The target is a group 2 family glycosyl transferase from Bacillaceae, and the sequence used may be just one domain of it. The binding site spans exposed strands and the helices and loops around them, mixing hydrophobic patches, acidic side chains and accessible backbone.

Target sequence: MKTRIERTEEVVDQLPLVSVLIPTYNRPRFFEEALCSVLEQTYPNIEIIVGDDSTNDETEKVLQKYLCDHSNIIYIKNSSTLGQFENALMLFHEANGEYINFFNG

Starting nanobody sequence: QVQLQESGGGLVQPGGSLRLSCAASGRNARIGALGWFRQAPGKGREFVASIRKSGSYIDYTDSVKGRFTISRDNAKNTMYLQMNNLKPEDTATYYCARANIVRYDGDEEDYTHWGQGTQVTVSS

A model of the two together, with the target as the first chain:
């Protein structure tokens, strides 16, 4: 019989890490829908890395309300628009997961 | 939760060198950007340097360029700051920090996790 909290960091760390990579460009509402879909998933060992190619800060504003509750979300604002291929390549290089899932936002 | 622990501070003469380390541990400690900040007595905390996991995006404040080198050992999840040619104005408490929001500027508000600091004192 286990006497500890139902799930611990040690148990979660034994599962393969999945990197969920979300490239996005000037679509804050679609981005939020994609993010919420990922956050509803029950697999516990995930990292979420957002690559924002947008020309304004509207996607960042949407994301702010999730950051304090989700330490596994990293938001990267590109200093200039990289384009779809280069943004995805950048996200791939930042990923630590054994499995990679691109999730367009 | 991400936890950060600095080490390597000390007392050194002007022109000397020190190497600071920041060990990151806990869930999700490997992702995002890591950075160094410093705070001299009576002053605000200022950005020193930052590095992403990929190592392709390194930034320094102007006053340390050419003297300080940031690096990262991803296998040990440890960040380093090699500080050469130290000057009295480098005297400060040095903090490592981890950012959830990564931009090419060094905005303190983007860093959500902080270590406790290590003291660097440069005096003759």
């Amino acid at each position: 019989m286990k006497t500890r909290i139902e799930r611990t960091e040690e148990v979660v760390d034994q599962l393969p890490l999945v990197s969920v990579l979300i490239p996005t460009y000037n679509r804050p509402r679609f981005f939020e829908e994609a993010l919420c879909s990922v956050l509803e998933q029950t697999y516990p060992n995930i990292e979420i890395i957002v690559g924002d190619d947008s020309t304004n800060d509207e996607t960042e504003k949407v994301l702010q309300k999730y950051l304090c509750d989700h330490s596994n979300i990293i938001y990267i604002k590109n200093s200039s628009t990289l384009g779809q291929f280069e943004n995805a390549l950048m996200l791939f290089h930042e990923a630590n997961g054994e499995y990679i899932n691109f999730f367009n936002g | 939760q991400v936890q950060l622990q600095e080490s390597g501070g000390g007392l050194v003469q002007p022109g000397g060198s020190l190497r600071l380390s920041c060990a990151a541990s806990g869930r999700n400690a490997r992702i995002g950007a890591l950075g160094w900040f410093r705070q001299a007595p009576g002053k605000g905390r200022e950005f020193v340097a930052s590095i992403r996991k990929s190592g392709s995006y390194i930034d320094y404040t102007d006053s340390v360029k050419g003297r300080f080198t940031i690096s990262r050992d991803n296998a040990k999840n440890t960040m380093y700051l090699q500080m050469n040619n130290l000057k009295p104005e480098d005297t400060a408490t040095y903090y490592c920090a981890r950012a959830n929001i990564v931009r090419y500027d060094g905005d303190e508000e983007d860093y959500t996790h902080w270590g406790q600091g290590t003291q660097v004192t440069v005096s003759s």

Numbering runs sequentially along each chain, not by an antibody scheme. All structures here are modelled, and every verdict on binding is a prediction drawn from them, not a measurement.

At the start, the binder's CDR3 pairs backbone to backbone with the target's Tyr75 and Lys77. CDR2 gathers around the target's Glu94, while CDR1 reaches Asp13, Glu47, Asn72 and Ile74. Substitutions are always in the binder, and the residues they touch are the target's.

## Trial 1: positions 98 and 100

Can Arg98Trp/Asn100Thr out-bind the starting design? No, it is predicted to fall short. Arg98 donated a hydrogen bond to the backbone of Ser71, and Asn100 paired with the backbone of Tyr75. The variant cannot be placed reliably on the target, so its contacts are unknown and neither substitution can be singled out.

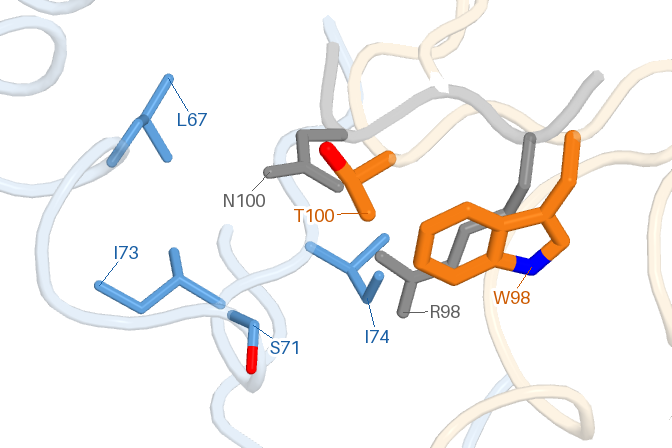
Arg98Trp/Asn100Thr near the target's Leu67, Ser71 and Ile74, with old side chains gray, new ones orange and target residues blue. Throughout, dashed lines are the polar contacts of just the one model drawn; the discussion ignores those that don't recur across predictions.

## Trial 2: positions 57 and 104

What would you expect from Tyr57Gly/Tyr104Leu? Predicted binding is roughly unchanged, and the starting design stays. Tyr57 in CDR2 only grazed Met90, and glycine gives up that touch. In CDR3, leucine rests against Ser79 as tyrosine did. Neither aromatic ring seems essential.

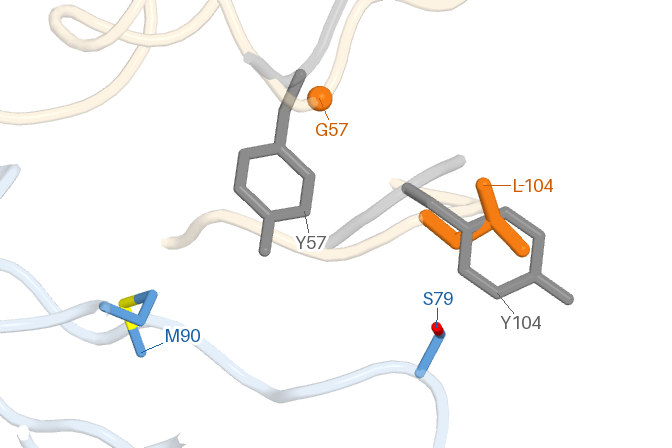
Tyr57Gly/Tyr104Leu with the target's Ser79 and Met90.

## Trial 3: positions 30 and 31

What does Arg30Asn/Ile31Leu do to affinity? It raises predicted affinity, and both CDR1 substitutions are carried forward. Position 30 brushes Asn96 before and after. Leu31 keeps isoleucine's contacts with Glu47, Asn72 and Ile74 and also reaches Ile49. Branching farther from the backbone may suit this hydrophobic patch, though the credit belongs to the pair.

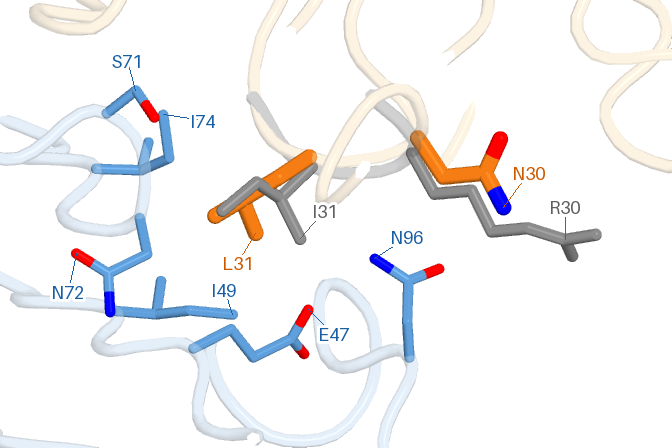
Arg30Asn/Ile31Leu with the target's Glu47, Ile49, Ile74 and Asn96.

## Trial 4: position 27

Can Arg27Tyr beat the best design so far? No, its computed binding is weaker. Arg27 lay against Val12 and formed a salt bridge with Asp13. Tyrosine instead hydrogen-bonds to the backbone of Pro44 and Ile46 and touches Asn72, which apparently does not repay the lost charge pairing.

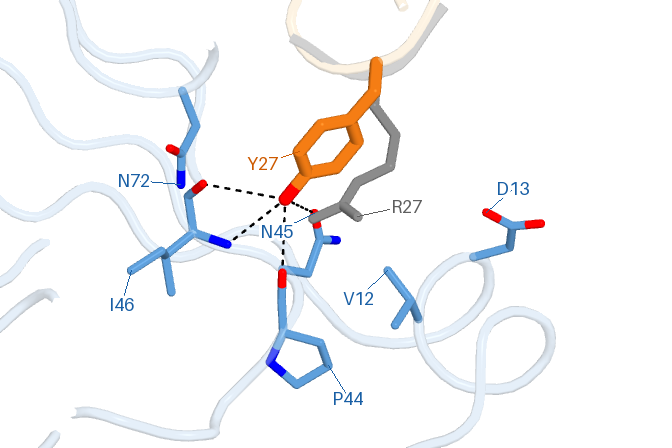
Arg27Tyr with the target's Val12, Asp13, Pro44 and Ile46.

## Trial 5: position 53

What should you expect from Lys53Arg in CDR2? Expect weaker binding, going by the model. Lysine lay along Glu94 and hydrogen-bonded to Asn96 and the backbone of Ala95. Arginine trades those bonds for a salt bridge with Glu47 and a bond to the backbone of Glu94. The broader charged tip may fit less well here, even with a new ionic partner.

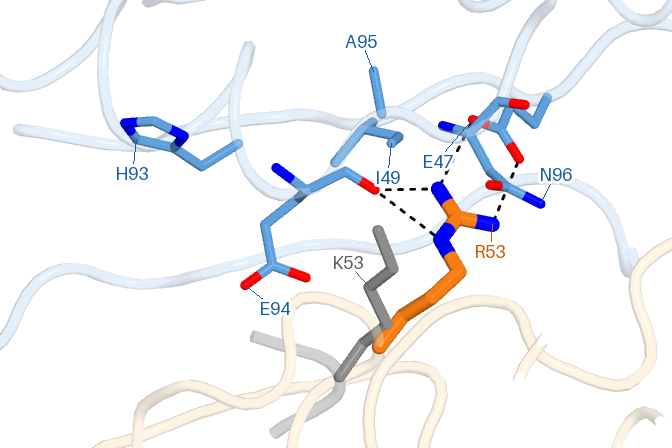
Lys53Arg with the target's Glu47, Glu94, Ala95 and Asn96.

## Trial 6: position 53 again

How does Lys53Tyr affect affinity? It leaves predicted affinity about the same, so lysine stays. Tyrosine loses the Ala95 bond but still lies against Glu94 and hydrogen-bonds to Asn96, and its backbone now bonds to Glu94. This suggests that the fit against Glu94 and Asn96 matters more than positive charge.

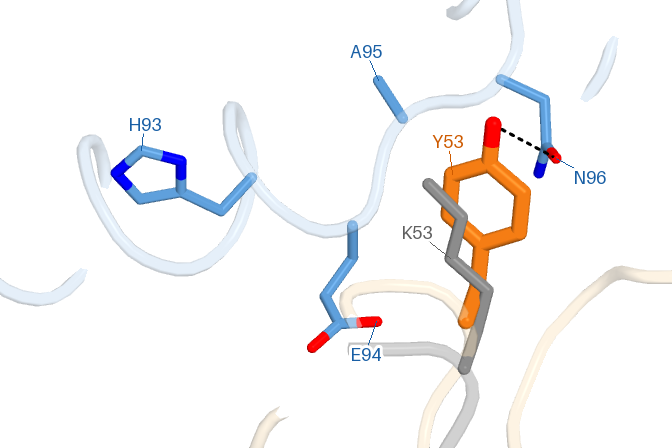
Lys53Tyr with the target's Glu94, Ala95 and Asn96.

## Trial 7: positions 100 and 107

Can Asn100Arg/Asp107Tyr out-bind the best design so far? Yes, in the prediction it can, and both CDR3 substitutions are kept. Arg100 preserves the Tyr75 pairing and Ile74 contact, stretches along Leu67 and Ser71, and hydrogen-bonds to the backbone of Leu67, His70 and Ile73. Arginine is well suited to such a cluster of carbonyl oxygens, although the binder's Arg98 loses its Ser71 bond.

Position 107 has no lasting contact either way, so Arg100 is the likelier contributor, but it is not tested alone.

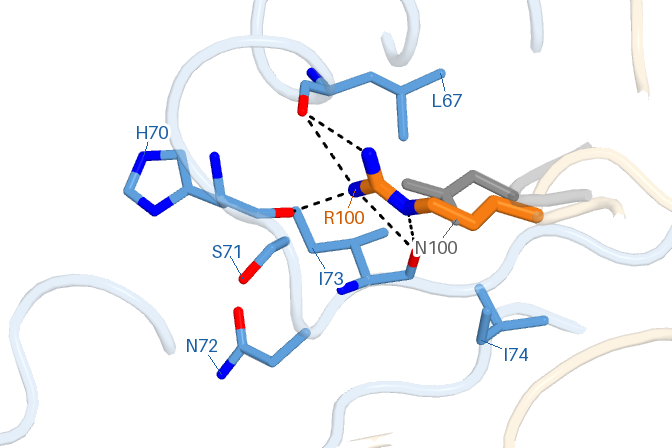
Asn100Arg with the target's Leu67, His70, Ser71 and Ile73.

## Trial 8: positions 32 and 102

What would you expect from Gly32Asp/Val102Ile? Expect much weaker modelled binding. Ile102 retains valine's pairing with Tyr75 and Lys77 and its contact with Ile76. In CDR1, Asp32 presses against Ile74, which glycine only skimmed, and the binder's Arg27 loses its salt bridge. A charge against a hydrophobic side chain could be costly, but the extra bulk at 102 may also matter.

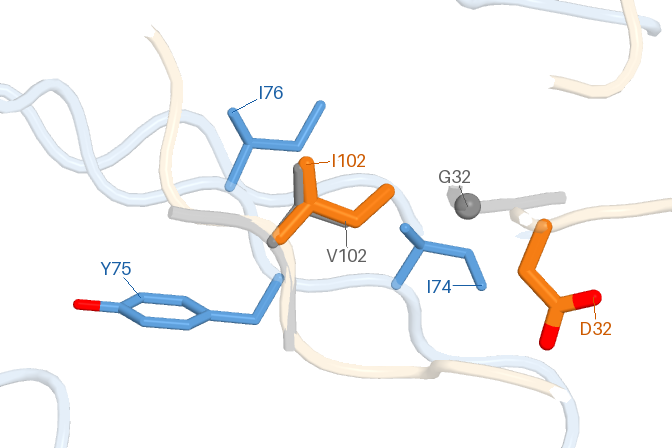
Gly32Asp/Val102Ile with the target's Ile74, Tyr75 and Ile76.

## Trial 9: positions 27 and 100

What does Arg27Thr/Arg100His do to affinity? It lowers predicted affinity sharply. Threonine gives up Val12 and the Asp13 salt bridge for a faint touch on Ser71. Histidine keeps the Tyr75 pairing but loses the Ile74 contact and the bonds to Leu67, His70 and Ile73. Both replacements are probably too short to do arginine's work, and their shares of the loss are unknown.

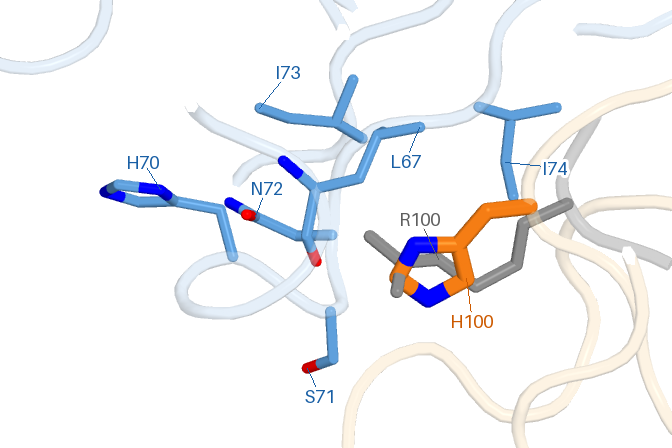
Arg100His with the target's Leu67, His70 and Ile73.

## Trial 10: positions 28 and 31

Can Asn28Ser/Leu31Met improve on the best design so far? No, it is predicted to bind less well. Asn28 sat against Asn72, which the smaller serine scarcely reaches. Methionine matches leucine's contacts with Glu47, Asn72 and Ile74. The looser fit at 28 is a plausible cause, though methionine's flexibility could contribute.

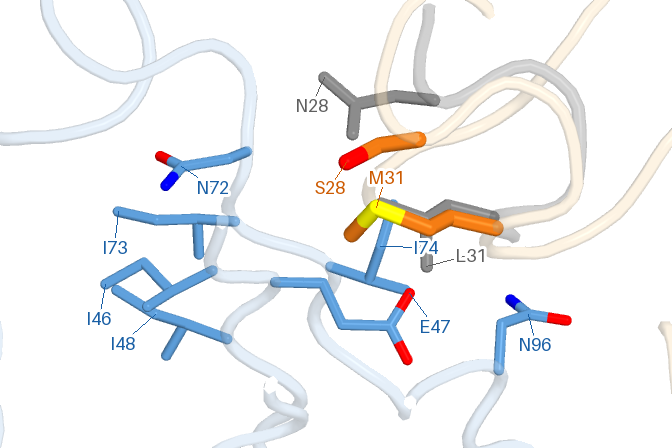
Asn28Ser/Leu31Met with the target's Glu47, Asn72 and Ile74.

## Trial 11: positions 31 and 104

What should you expect if Leu31Phe/Tyr104Phe is applied? Expect a large drop in computed binding. Phe104 meets Ser79 as tyrosine did. Phe31 keeps Glu47 and Ile74 but loses Asn72, while the binder's Asn28 comes away from Asn72 and its Arg100 from Leu67. A ring at 31 may be too bulky to let its neighbours settle, though it is not tested alone.

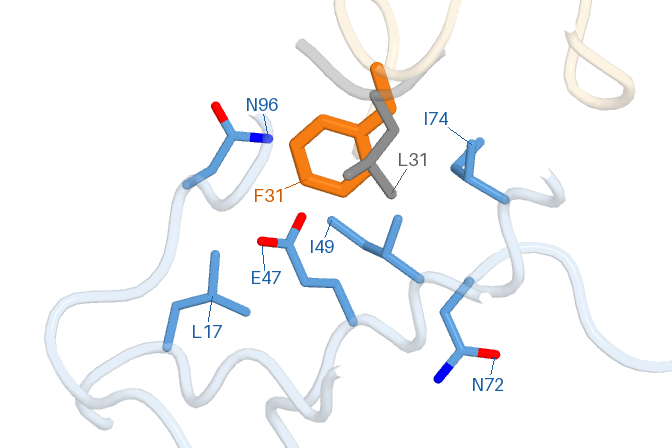
Leu31Phe with the target's Glu47, Asn72 and Ile74.

## Trial 12: position 28

How does Asn28Tyr affect affinity? It raises predicted affinity and is carried forward. Tyrosine keeps the Asn72 contact and adds a hydrogen bond to the backbone of Ile46, while the binder's Ser54 gains a backbone bond to Glu94. The long ring with a polar tip appears to bridge a gap that asparagine cannot.

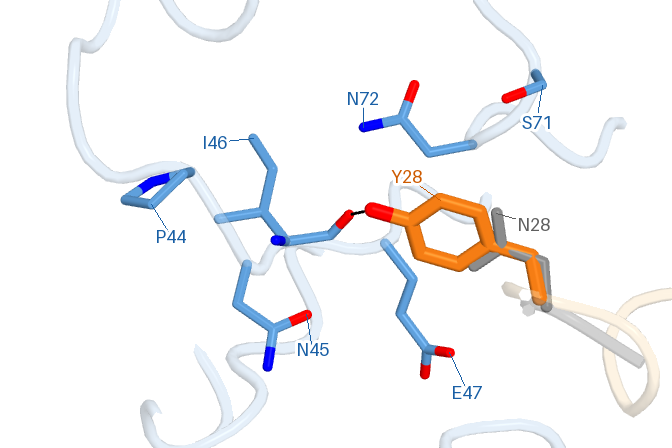
Asn28Tyr with the target's Ile46, Glu47 and Asn72.

## Trial 13: position 31

Can Leu31Val out-bind the best design so far? No, the model has it falling short. Leucine spanned Glu47, Ile49 and Ile74, whereas valine reaches only Ile74. Hydrophobic character seems insufficient without the length to cover the patch.

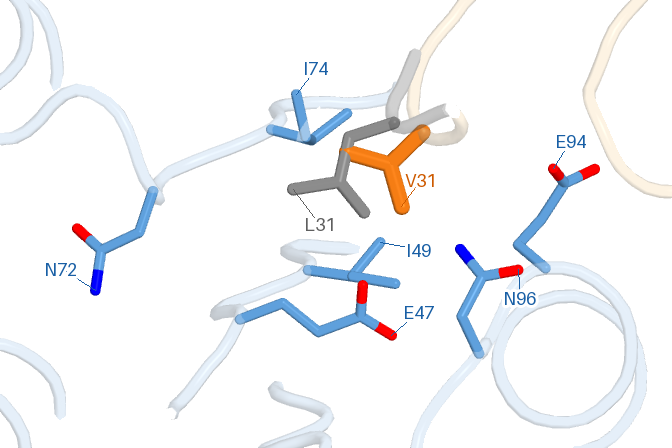
Leu31Val with the target's Glu47, Ile49 and Ile74.

## Trial 14: positions 104 and 109

What would you expect from Tyr104Asp/Glu109Gly in CDR3? Expect stronger predicted binding, so both are kept. Asp104 gives up tyrosine's contact with Ser79, and position 109 has no stable partner before or after. The contacts do not explain this gain.

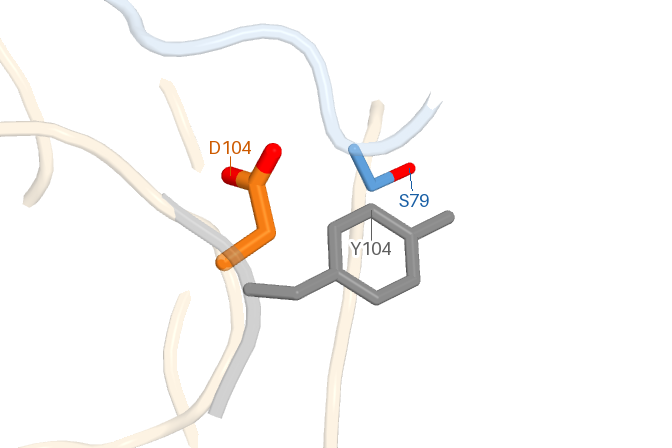
Tyr104Asp with the target's Ser79.

## Trial 15: position 28 again

What does Tyr28Gly do to affinity? It lowers predicted affinity. Glycine loses the Ile46 hydrogen bond and the contacts with Glu47 and Asn72, and the binder's Ser54 loses its backbone bond to Glu94. This supports the view that the tyrosine side chain helps anchor CDR1.

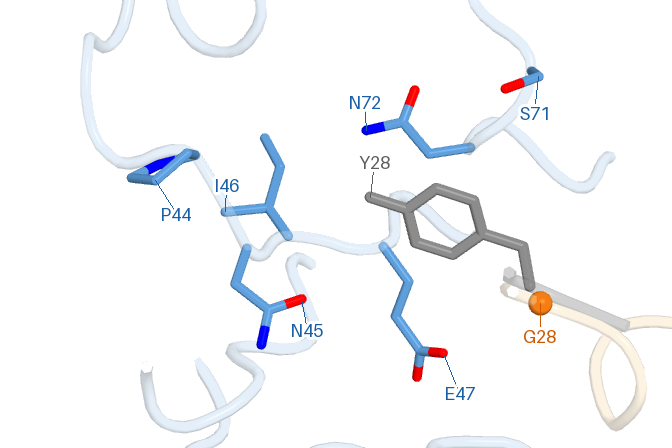
Tyr28Gly with the target's Ile46, Glu47 and Asn72.

## Trial 16: positions 31 and 53

Can Leu31His/Lys53Leu beat the best design so far? No, predicted binding weakens. Histidine gains a hydrogen bond to Glu47 but loses Ile49. Leu53 only brushes Asn96, giving up lysine's Glu94 contact and its bonds to Ala95 and Asn96. Either mismatch could be responsible: a polar ring on a hydrophobic patch, or a nonpolar side chain among polar partners.

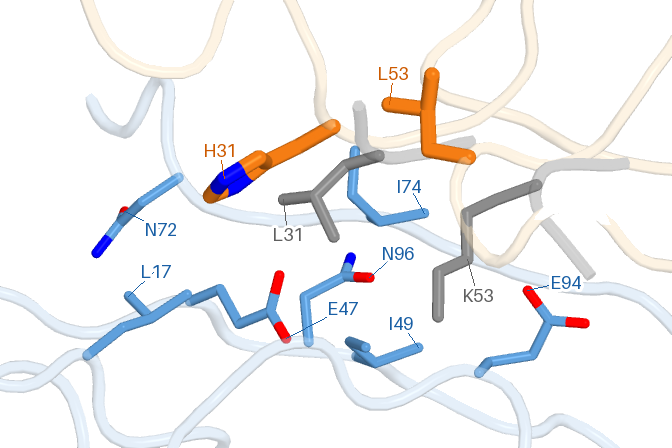
Leu31His/Lys53Leu with the target's Glu47, Ile49, Glu94 and Asn96.

## The overall best design

The best design comes from trial 14 and carries Asn28Tyr/Arg30Asn/Ile31Leu/Asn100Arg/Tyr104Asp/Asp107Tyr/Glu109Gly. It is predicted to bind far better than the start, with a confidently modelled interface.

Final sequence: QVQLQESGGGLVQPGGSLRLSCAASGRYANLGALGWFRQAPGKGREFVASIRKSGSYIDYTDSVKGRFTISRDNAKNTMYLQMNNLKPEDTATYYCARARIVRDDGYEGDYTHWGQGTQVTVSS

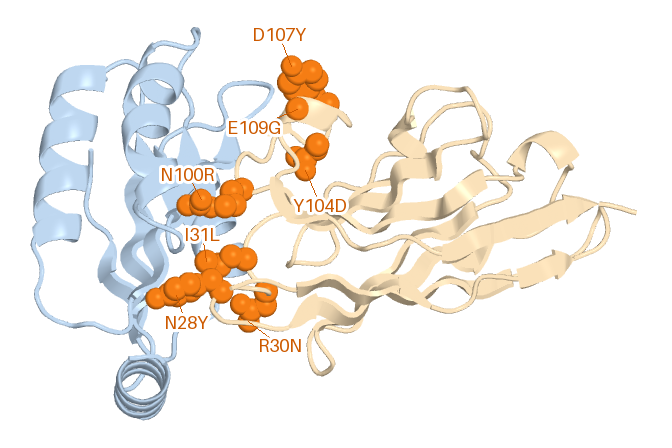
The whole final complex, with the target pale blue, the binder pale orange and side chains that differ from the start as orange spheres.

## What this target wants

The predictions favor a CDR3 that pairs with the target's strand through positions 100 and 102. Arg100 reaches the backbone of Leu67, His70 and Ile73, hydrophobic Ile101 and Val102 cover Leu67, Tyr75 and Ile76, and Arg103 forms a salt bridge with Glu60.

In CDR1, they favor tyrosine at 28 to reach Ile46, and leucine at 31 to cover Glu47, Ile49 and Ile74. Arginine is preferred at 27, although in the final model it bonds to Asn45 instead of Asp13. In CDR2, Arg52 and Ser54 hold Glu94, and position 53 suits lysine or tyrosine, each able to lie along Glu94 and bond to Asn96.

The models argue against small residues at 28, valine at 31 and arginine at 53. On the weaker evidence of paired substitutions, they also discourage rings at 31, aspartate at 32 together with isoleucine at 102, and histidine at 100. New hydrogen bonds and salt bridges tend not to pay here when they displace a fit that already works.